# Swapping side chains on a minibinder for a CopG-family protein

Our target was a ribbon-helix-helix protein of the CopG family, from Actinomycetota, possibly a single domain of it. The site spanned strands, helices and loops, mixing charged side chains with hydrophobic patches.

Target sequence: MATTRSRRGDRPPSQRRDVGLTVPRWVKAELLDAAAALDRSAGEWVLAAAEEYGRALHDALAEVEVRRRPRVDDATFTALELTPDERDALDDQAVACGLNRSAFVTSVSRLALGEELDAVVAPLVEPG

Starting binder, 68 residues: MTVKQRLIYLHNRVLDIYDDFKEEVEDLIEETKSPEVKKELKELLKAAAKMTLYIEGKIDIAIYIESQ

Every structure and effect described here is a model's prediction, plausible but never verified by experiment.

At the outset, the binder's first helix ran past target Val95, Asn100 and Arg101 toward the strand around Gly20, while its second helix met target Phe77, Thr22 and the Arg67 to Pro70 loop. Each mutant was made from, and compared with, the best design so far, which we'll call the reference.

## p.Ile8Leu/p.Ile61Glu

With p.Ile8Leu/p.Ile61Glu, predicted binding came out much stronger than for the starting design. In the first helix, leucine rested against target Val95, Gly98, Leu99 and Asn100, just as isoleucine had. In the second, Ile61 had grazed target Pro70, and glutamate made no lasting contact. Leucine generally suits helices better, but the contacts didn't explain the gain, and neither swap can claim it alone. This mutant became the reference.

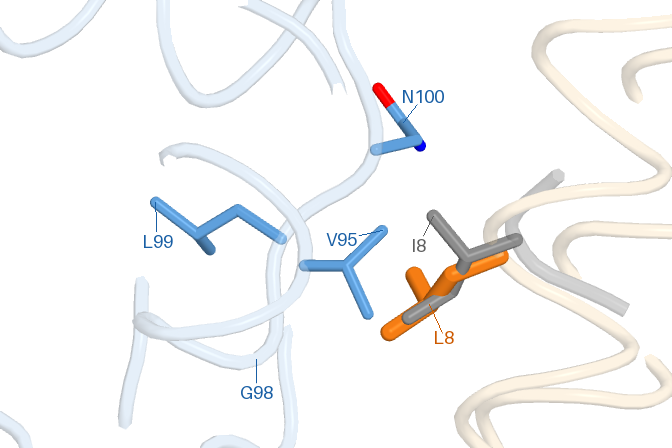
The p.Ile8Leu swap beside target Val95, Gly98, Leu99 and Asn100, with the old side chain gray, the new one orange and target residues blue. These views use one predicted model apiece and draw its polar contacts as dashes; the description keeps to bonds found in a majority of the models.

## p.Met1Glu/p.Gln5Lys

In the p.Met1Glu/p.Gln5Lys mutant, the modelled interaction was greatly weakened. Binder Met1, at the chain's tip, had held no stable contact, while Gln5 had leaned on target Val95. A charge beside that hydrophobic residue may have been unwelcome, but the mutant couldn't be placed reliably, so that remained a guess. The reference stood.

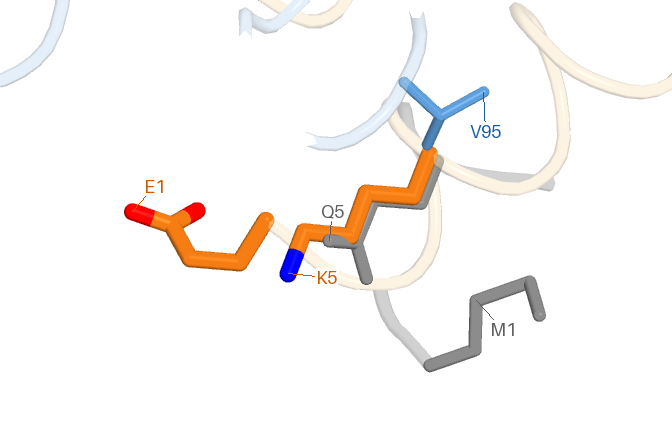
The p.Met1Glu/p.Gln5Lys swaps laid onto the reference pose, with target Val95.

## p.Leu8Met/p.Glu30Pro

Against the target, the p.Leu8Met/p.Glu30Pro form was predicted to perform far worse than the reference. Methionine kept leucine's contacts with target Gly98, Leu99 and Asn100 but lost Val95. Binder position 30 made no lasting contact either way, though proline lacks the backbone NH that a helix relies on. Either swap could have been responsible, and both were dropped.

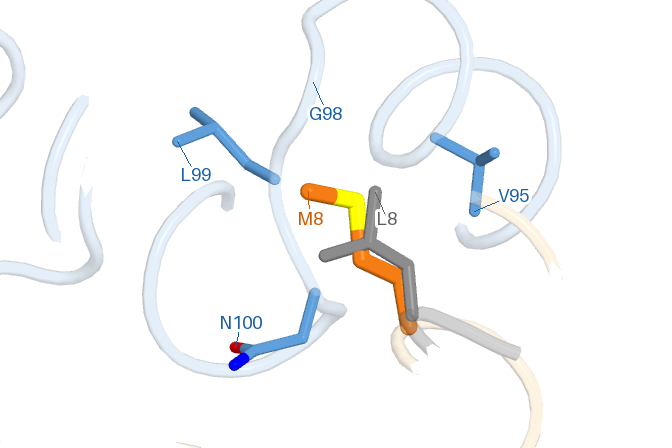
The p.Leu8Met swap with target Val95, Gly98, Leu99 and Asn100.

## p.Leu15Lys/p.Tyr64Phe

There was reason to expect that p.Leu15Lys/p.Tyr64Phe made binding much weaker. Binder Leu15 had covered target Gly20 and Leu21, and Tyr64, in the second helix, had lain against target Arg69 and Pro70. One swap put a charge on a hydrophobic patch and the other removed a hydroxyl. No trustworthy pose emerged, and we kept the reference.

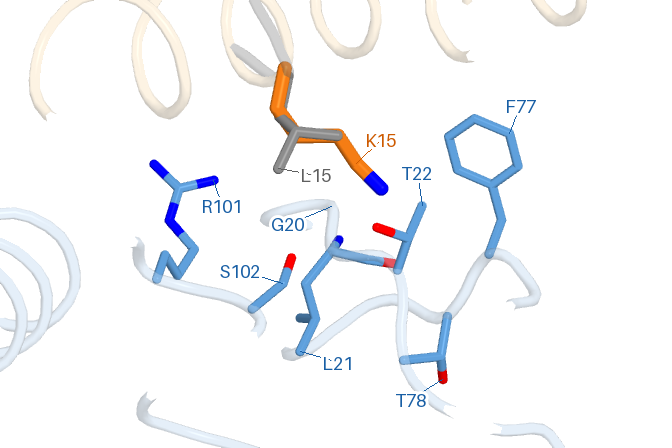
The p.Leu15Lys swap laid onto the reference pose, near target Gly20, Leu21, Thr22 and Phe77.

## p.Tyr18Glu/p.Tyr64Ser

With p.Tyr18Glu/p.Tyr64Ser, computed binding came out far weaker than for the reference. Two aromatic rings went at once: binder Tyr18 had met target Phe77, and Tyr64 the Arg69 and Pro70 loop. Neither glutamate nor serine offers such a broad, flat face, which may be why the model found no convincing placement. Neither was kept.

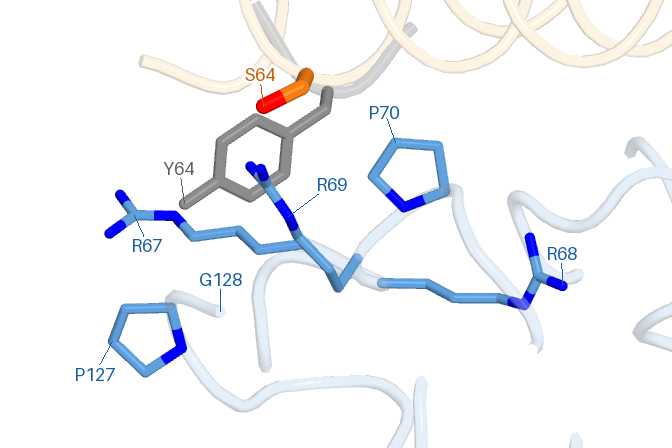
The p.Tyr64Ser swap laid onto the reference pose, near target Arg67 to Pro70, Pro127 and Gly128.

## p.Asn12Tyr/p.Glu23Asn

In the p.Asn12Tyr/p.Glu23Asn mutant, the predicted interaction was sharply weakened, and the pose became uncertain. Binder Asn12 had nestled against target Asp91 and Arg101, hydrogen bonding to the latter's backbone, where a tyrosine might not fit. Further along the first helix, Glu23 had formed salt bridges with target Arg7 and Arg11, which neutral asparagine cannot do. The reference stayed.

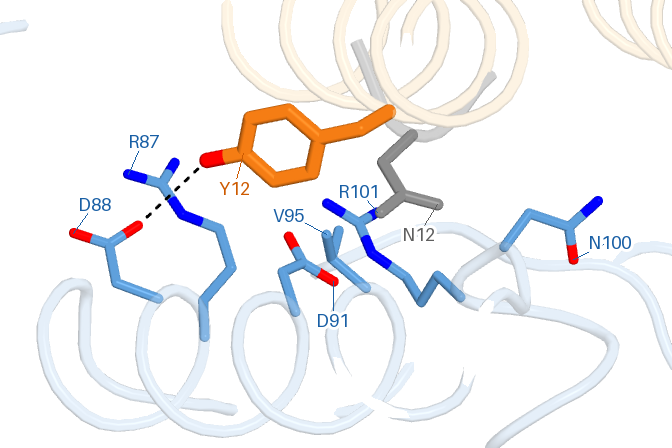
The p.Asn12Tyr swap near target Arg87, Asp91, Asn100 and Arg101.

## p.His11Leu/p.Asp60Met

Against the target, the p.His11Leu/p.Asp60Met form performed worse than the reference in the model. Notice that both positions met target Asn100, one from each helix. Leucine touched it as histidine had. Asp60, however, had hydrogen bonded to it and rested on target Pro70, whereas methionine only brushed Arg69 and Asn100. Binder Glu23 gained a salt bridge to target Arg17, but the pair was set aside.

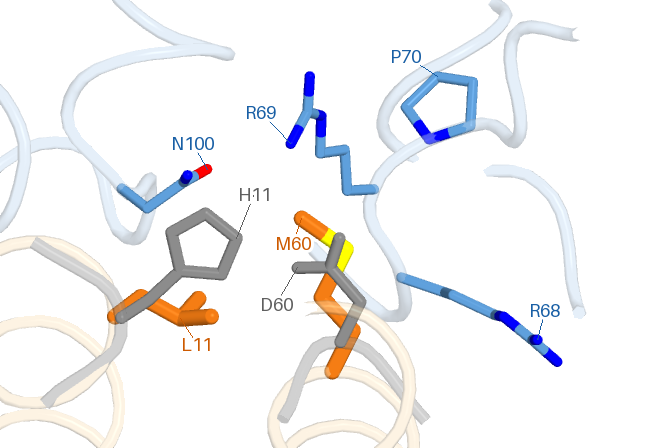
The p.His11Leu/p.Asp60Met swaps with target Arg68, Arg69, Pro70 and Asn100.

## p.Lys4Gln/p.Asp60Thr

There was reason to expect that p.Lys4Gln/p.Asp60Thr made binding weaker. Binder position 4, early in the first helix, lost its faint touch on target Gly98. Thr60 scarcely reached target Asn100, giving up aspartate's hydrogen bond and its contact with Pro70. Binder Glu23 again paired with target Arg17, evidently without making up the loss, and the reference held.

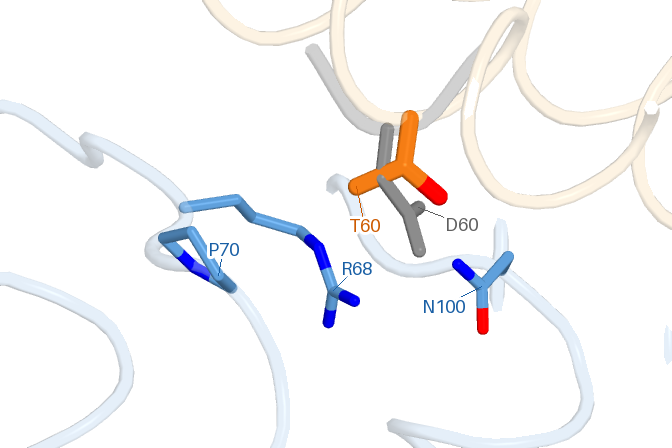
The p.Asp60Thr swap with target Arg68, Pro70 and Asn100.

## p.Lys4Met/p.His11Ser

With p.Lys4Met/p.His11Ser, predicted binding came out much weaker than for the reference. Met4 lost lysine's slight contact with target Gly98, while Ser11 stayed against target Asn100 and even added a hydrogen bond. But the binder shifted: Gln5 and Tyr9 left target Val95, and Tyr9 lost its hydrogen bond to target Asp92. A local gain had come with wider losses, and we discarded both swaps.

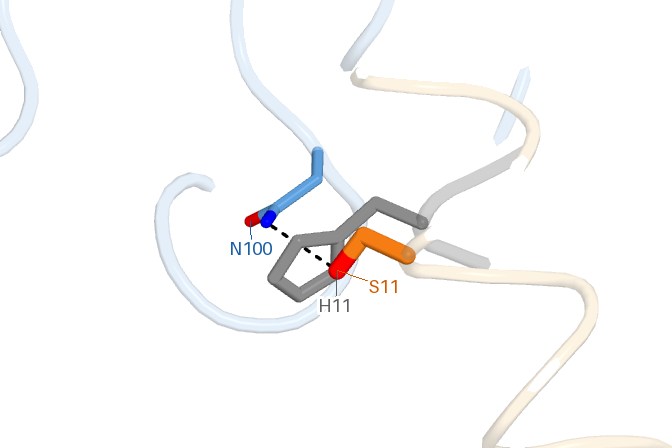
The p.His11Ser swap with target Asn100.

## p.Glu26Asp/p.Asp60Tyr

In the p.Glu26Asp/p.Asp60Tyr mutant, the computed interaction was greatly weakened. Shortening binder Glu26 ended a marginal contact with target Arg7. Tyr60 still hydrogen bonded to target Asn100 but leaned on Arg69 instead of Pro70, and the bridge from binder Glu23 to target Arg17 reappeared. So that Asn100 bond alone wasn't enough. Every replacement for Asp60 had lost the Pro70 contact and the negative charge, suggesting that a small acid suited this arginine-rich loop. The reference remained.

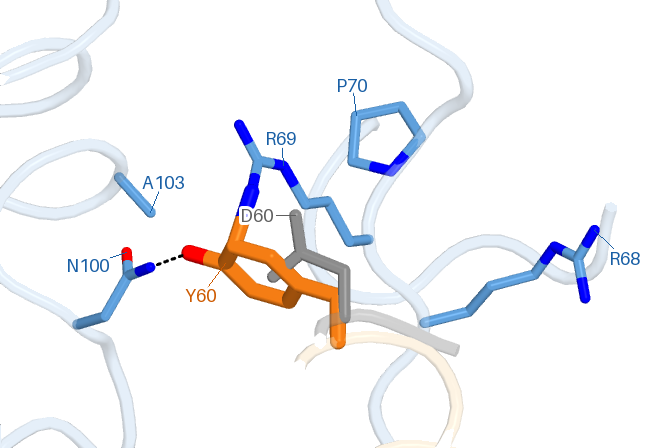
The p.Asp60Tyr swap with target Arg68, Arg69, Pro70, Asn100 and Ala103.

## p.Lys4Met/p.Leu8Phe

Against the target, the p.Lys4Met/p.Leu8Phe form was predicted to fare far worse than the reference, with no dependable pose. Binder Lys4 had only skimmed target Gly98, while Leu8 had fitted between target Val95 and the Gly98 to Asn100 loop. A rigid ring may have been too bulky there, although Met4 had also appeared in an earlier weakened mutant. Neither swap went forward.

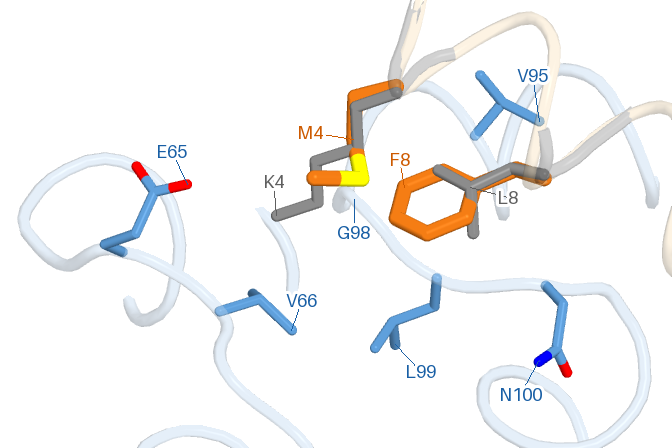
The p.Lys4Met/p.Leu8Phe swaps laid onto the reference pose, near target Glu65, Val66, Val95 and Gly98 to Asn100.

## p.Glu26Arg/p.Glu56Arg

There was reason to expect that p.Glu26Arg/p.Glu56Arg made binding far weaker. Binder Glu26 had lightly touched target Arg7, and Glu56, in the second helix, had hydrogen bonded to target Thr22. Reversing both charges plausibly suited this arginine-rich target poorly, but the model couldn't settle on a pose to show it. We stayed with the reference.

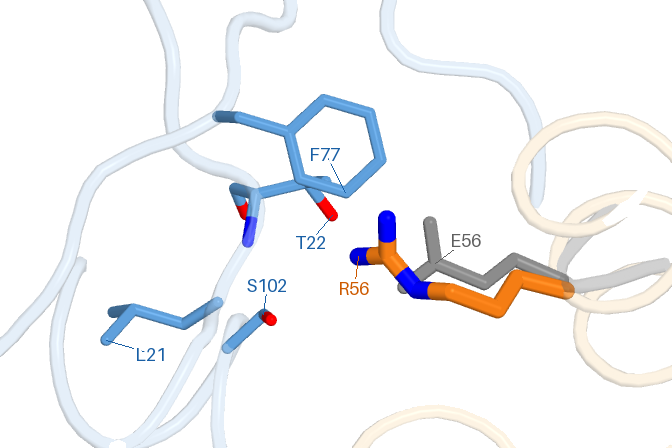
The p.Glu56Arg swap laid onto the reference pose, with target Leu21, Thr22, Phe77 and Ser102.

## p.Glu26Asn/p.Ser67Asp

With p.Glu26Asn/p.Ser67Asp, modelled binding came out about equal to the reference, which kept its place. Asn26 lost the glancing contact with target Arg7. Near the binder's C-terminus, Ser67 had grazed target Arg67, and aspartate instead sat near the like charge of target Glu65. Unless the effects cancelled, neither position mattered much here, hinting that the partner swaps had driven the earlier losses involving position 26.

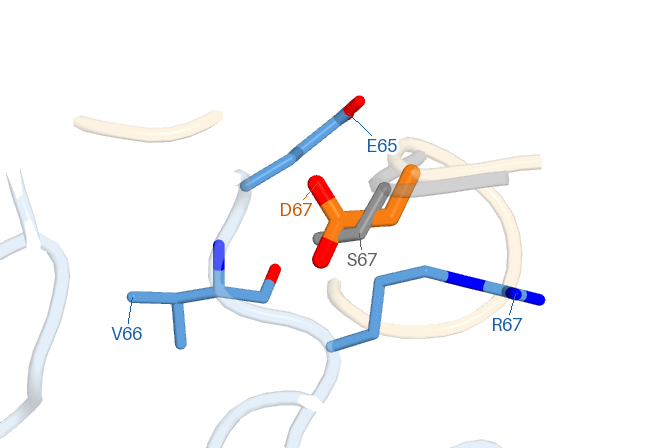
The p.Ser67Asp swap with target Glu65, Val66 and Arg67.

## p.Leu15Glu/p.Ala49Leu

In the p.Leu15Glu/p.Ala49Leu mutant, the predicted interaction was much weakened, and the binder sat differently. Position 15 left target Gly20 and Leu21 to hydrogen bond with Ser102. In the second helix, Ala49 had just reached target Phe77, but Leu49 took the Val95 to Asn100 patch where binder Leu8 had been. Both charges had now accompanied losses at position 15, consistent with a hydrophobic preference. The reference was unchanged.

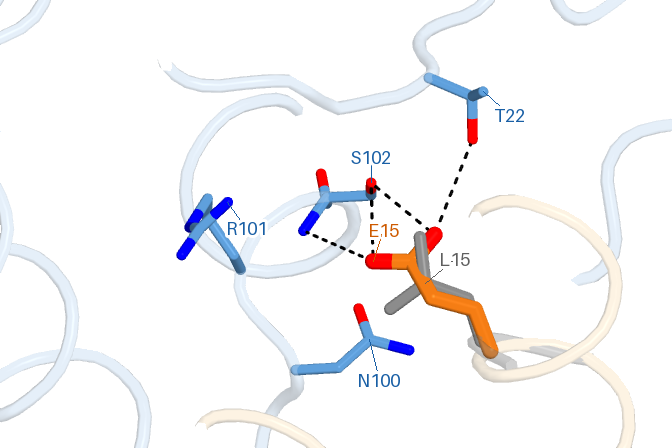
The p.Leu15Glu swap, with the old binder laid onto the new pose, near target Thr22, Asn100, Arg101 and Ser102.

## p.Asn12Tyr/p.Tyr64Ile

Against the target, the p.Asn12Tyr/p.Tyr64Ile form performed far worse than the reference in the prediction, and couldn't be placed with confidence. The swaps removed the amide that had bonded to target Arg101's backbone and the ring that had covered target Arg69 and Pro70. Both positions had featured in earlier losses, so either could have been responsible. We kept the reference.

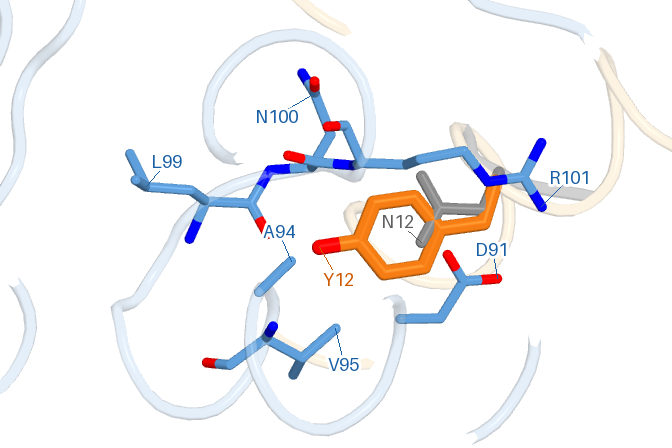
The p.Asn12Tyr swap laid onto the reference pose, near target Asp91, Val95, Asn100 and Arg101.

## p.Tyr9Arg/p.Ile63Thr

There was reason to expect that p.Tyr9Arg/p.Ile63Thr made binding stronger. Binder Tyr9 had rested on target Asp91 and Val95 and hydrogen bonded to Asp92. Arginine kept the Val95 contact and formed a salt bridge with Asp92, a natural match for this acidic stretch of helix. Position 63, in the second helix, had no lasting contact before or after. The bridge was the likelier explanation, though the swaps weren't separated. This mutant became the reference.

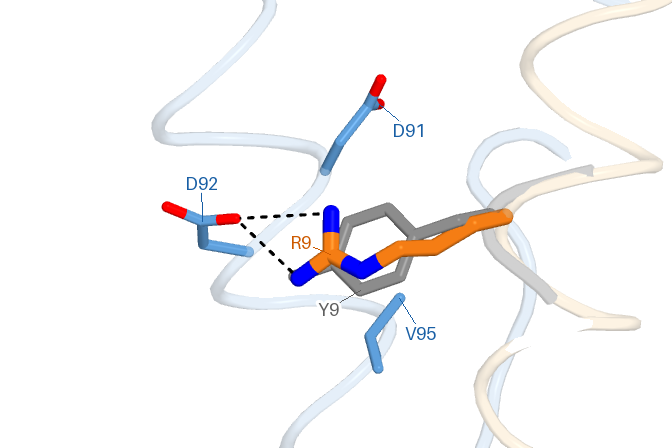
The p.Tyr9Arg swap with target Asp91, Asp92 and Val95.

## p.Leu8Phe/p.Leu53Tyr

With p.Leu8Phe/p.Leu53Tyr, predicted binding came out far weaker than for the new reference. Phe8 kept target Gly98 and Leu99 but lost Val95 and Asn100. In the second helix, Tyr53 retained leucine's contact with target Phe77 and added Ala75. Elsewhere, binder Lys4 lost a hydrogen bond to target Val66's backbone, Asp60 a salt bridge to Arg68, and Tyr64 its contact with Pro70. The larger rings may have pried the surfaces apart, and both were dropped.

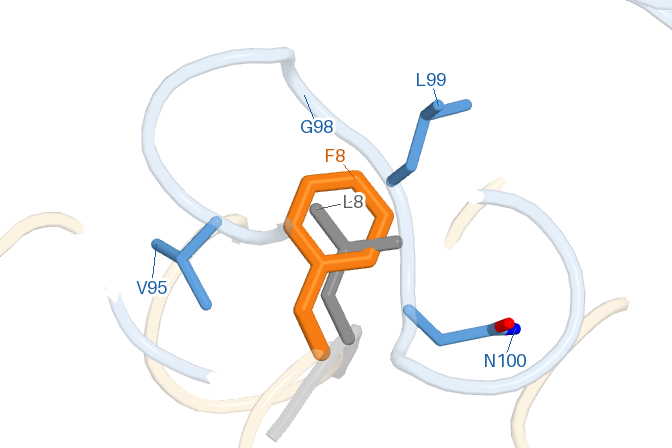
The p.Leu8Phe swap with target Val95, Gly98, Leu99 and Asn100.

## The resulting design

The best design carried p.Ile8Leu/p.Tyr9Arg/p.Ile61Glu/p.Ile63Thr. It had a confidently modelled interface and was predicted to bind far better than the starting binder.

Final sequence: MTVKQRLLRLHNRVLDIYDDFKEEVEDLIEETKSPEVKKELKELLKAAAKMTLYIEGKIDEATYIESQ

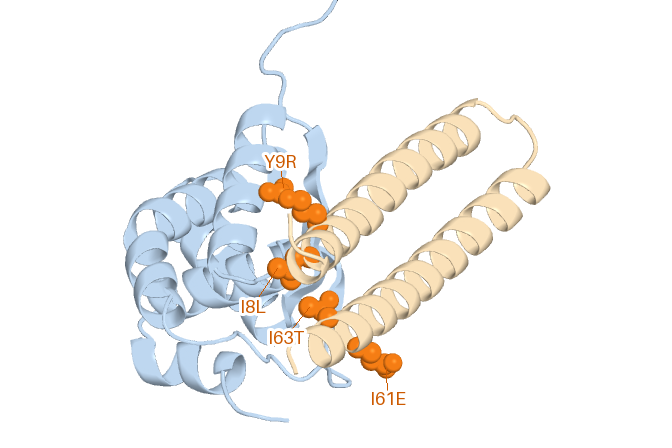
The final complex, with the target pale blue, the binder pale orange and side chains that differ from the start as orange spheres.

## What this target wants

Because swaps came in pairs, these preferences are inferences. Along the binder's first helix, the predictions favored leucine at 8 against target Val95 and Gly98 to Asn100, arginine at 9 facing Asp92, and a compact amide at 12 for Arg101's backbone. They also favored hydrophobic Leu15 over target Gly20 and Leu21, and aromatic Tyr18 against Phe77. Binder Asp16, never varied, bridged target Arg87 and Arg101.

Along the second helix, they favored Leu53 on target Phe77, Glu56 at Thr22, Asp60 linking Arg68 and Asn100, and Tyr64 along the Arg67 to Pro70 loop, its hydroxyl perhaps supplying the bond to Gly128's backbone. Binder Lys4 and His11 looked worth keeping, bonding in the final model to target Glu65 and Asn100 respectively.

The predictions argued against bulky rings at binder positions 8 and 12, charge at 15, proline within a helix, and giving up Asp60 or Tyr64.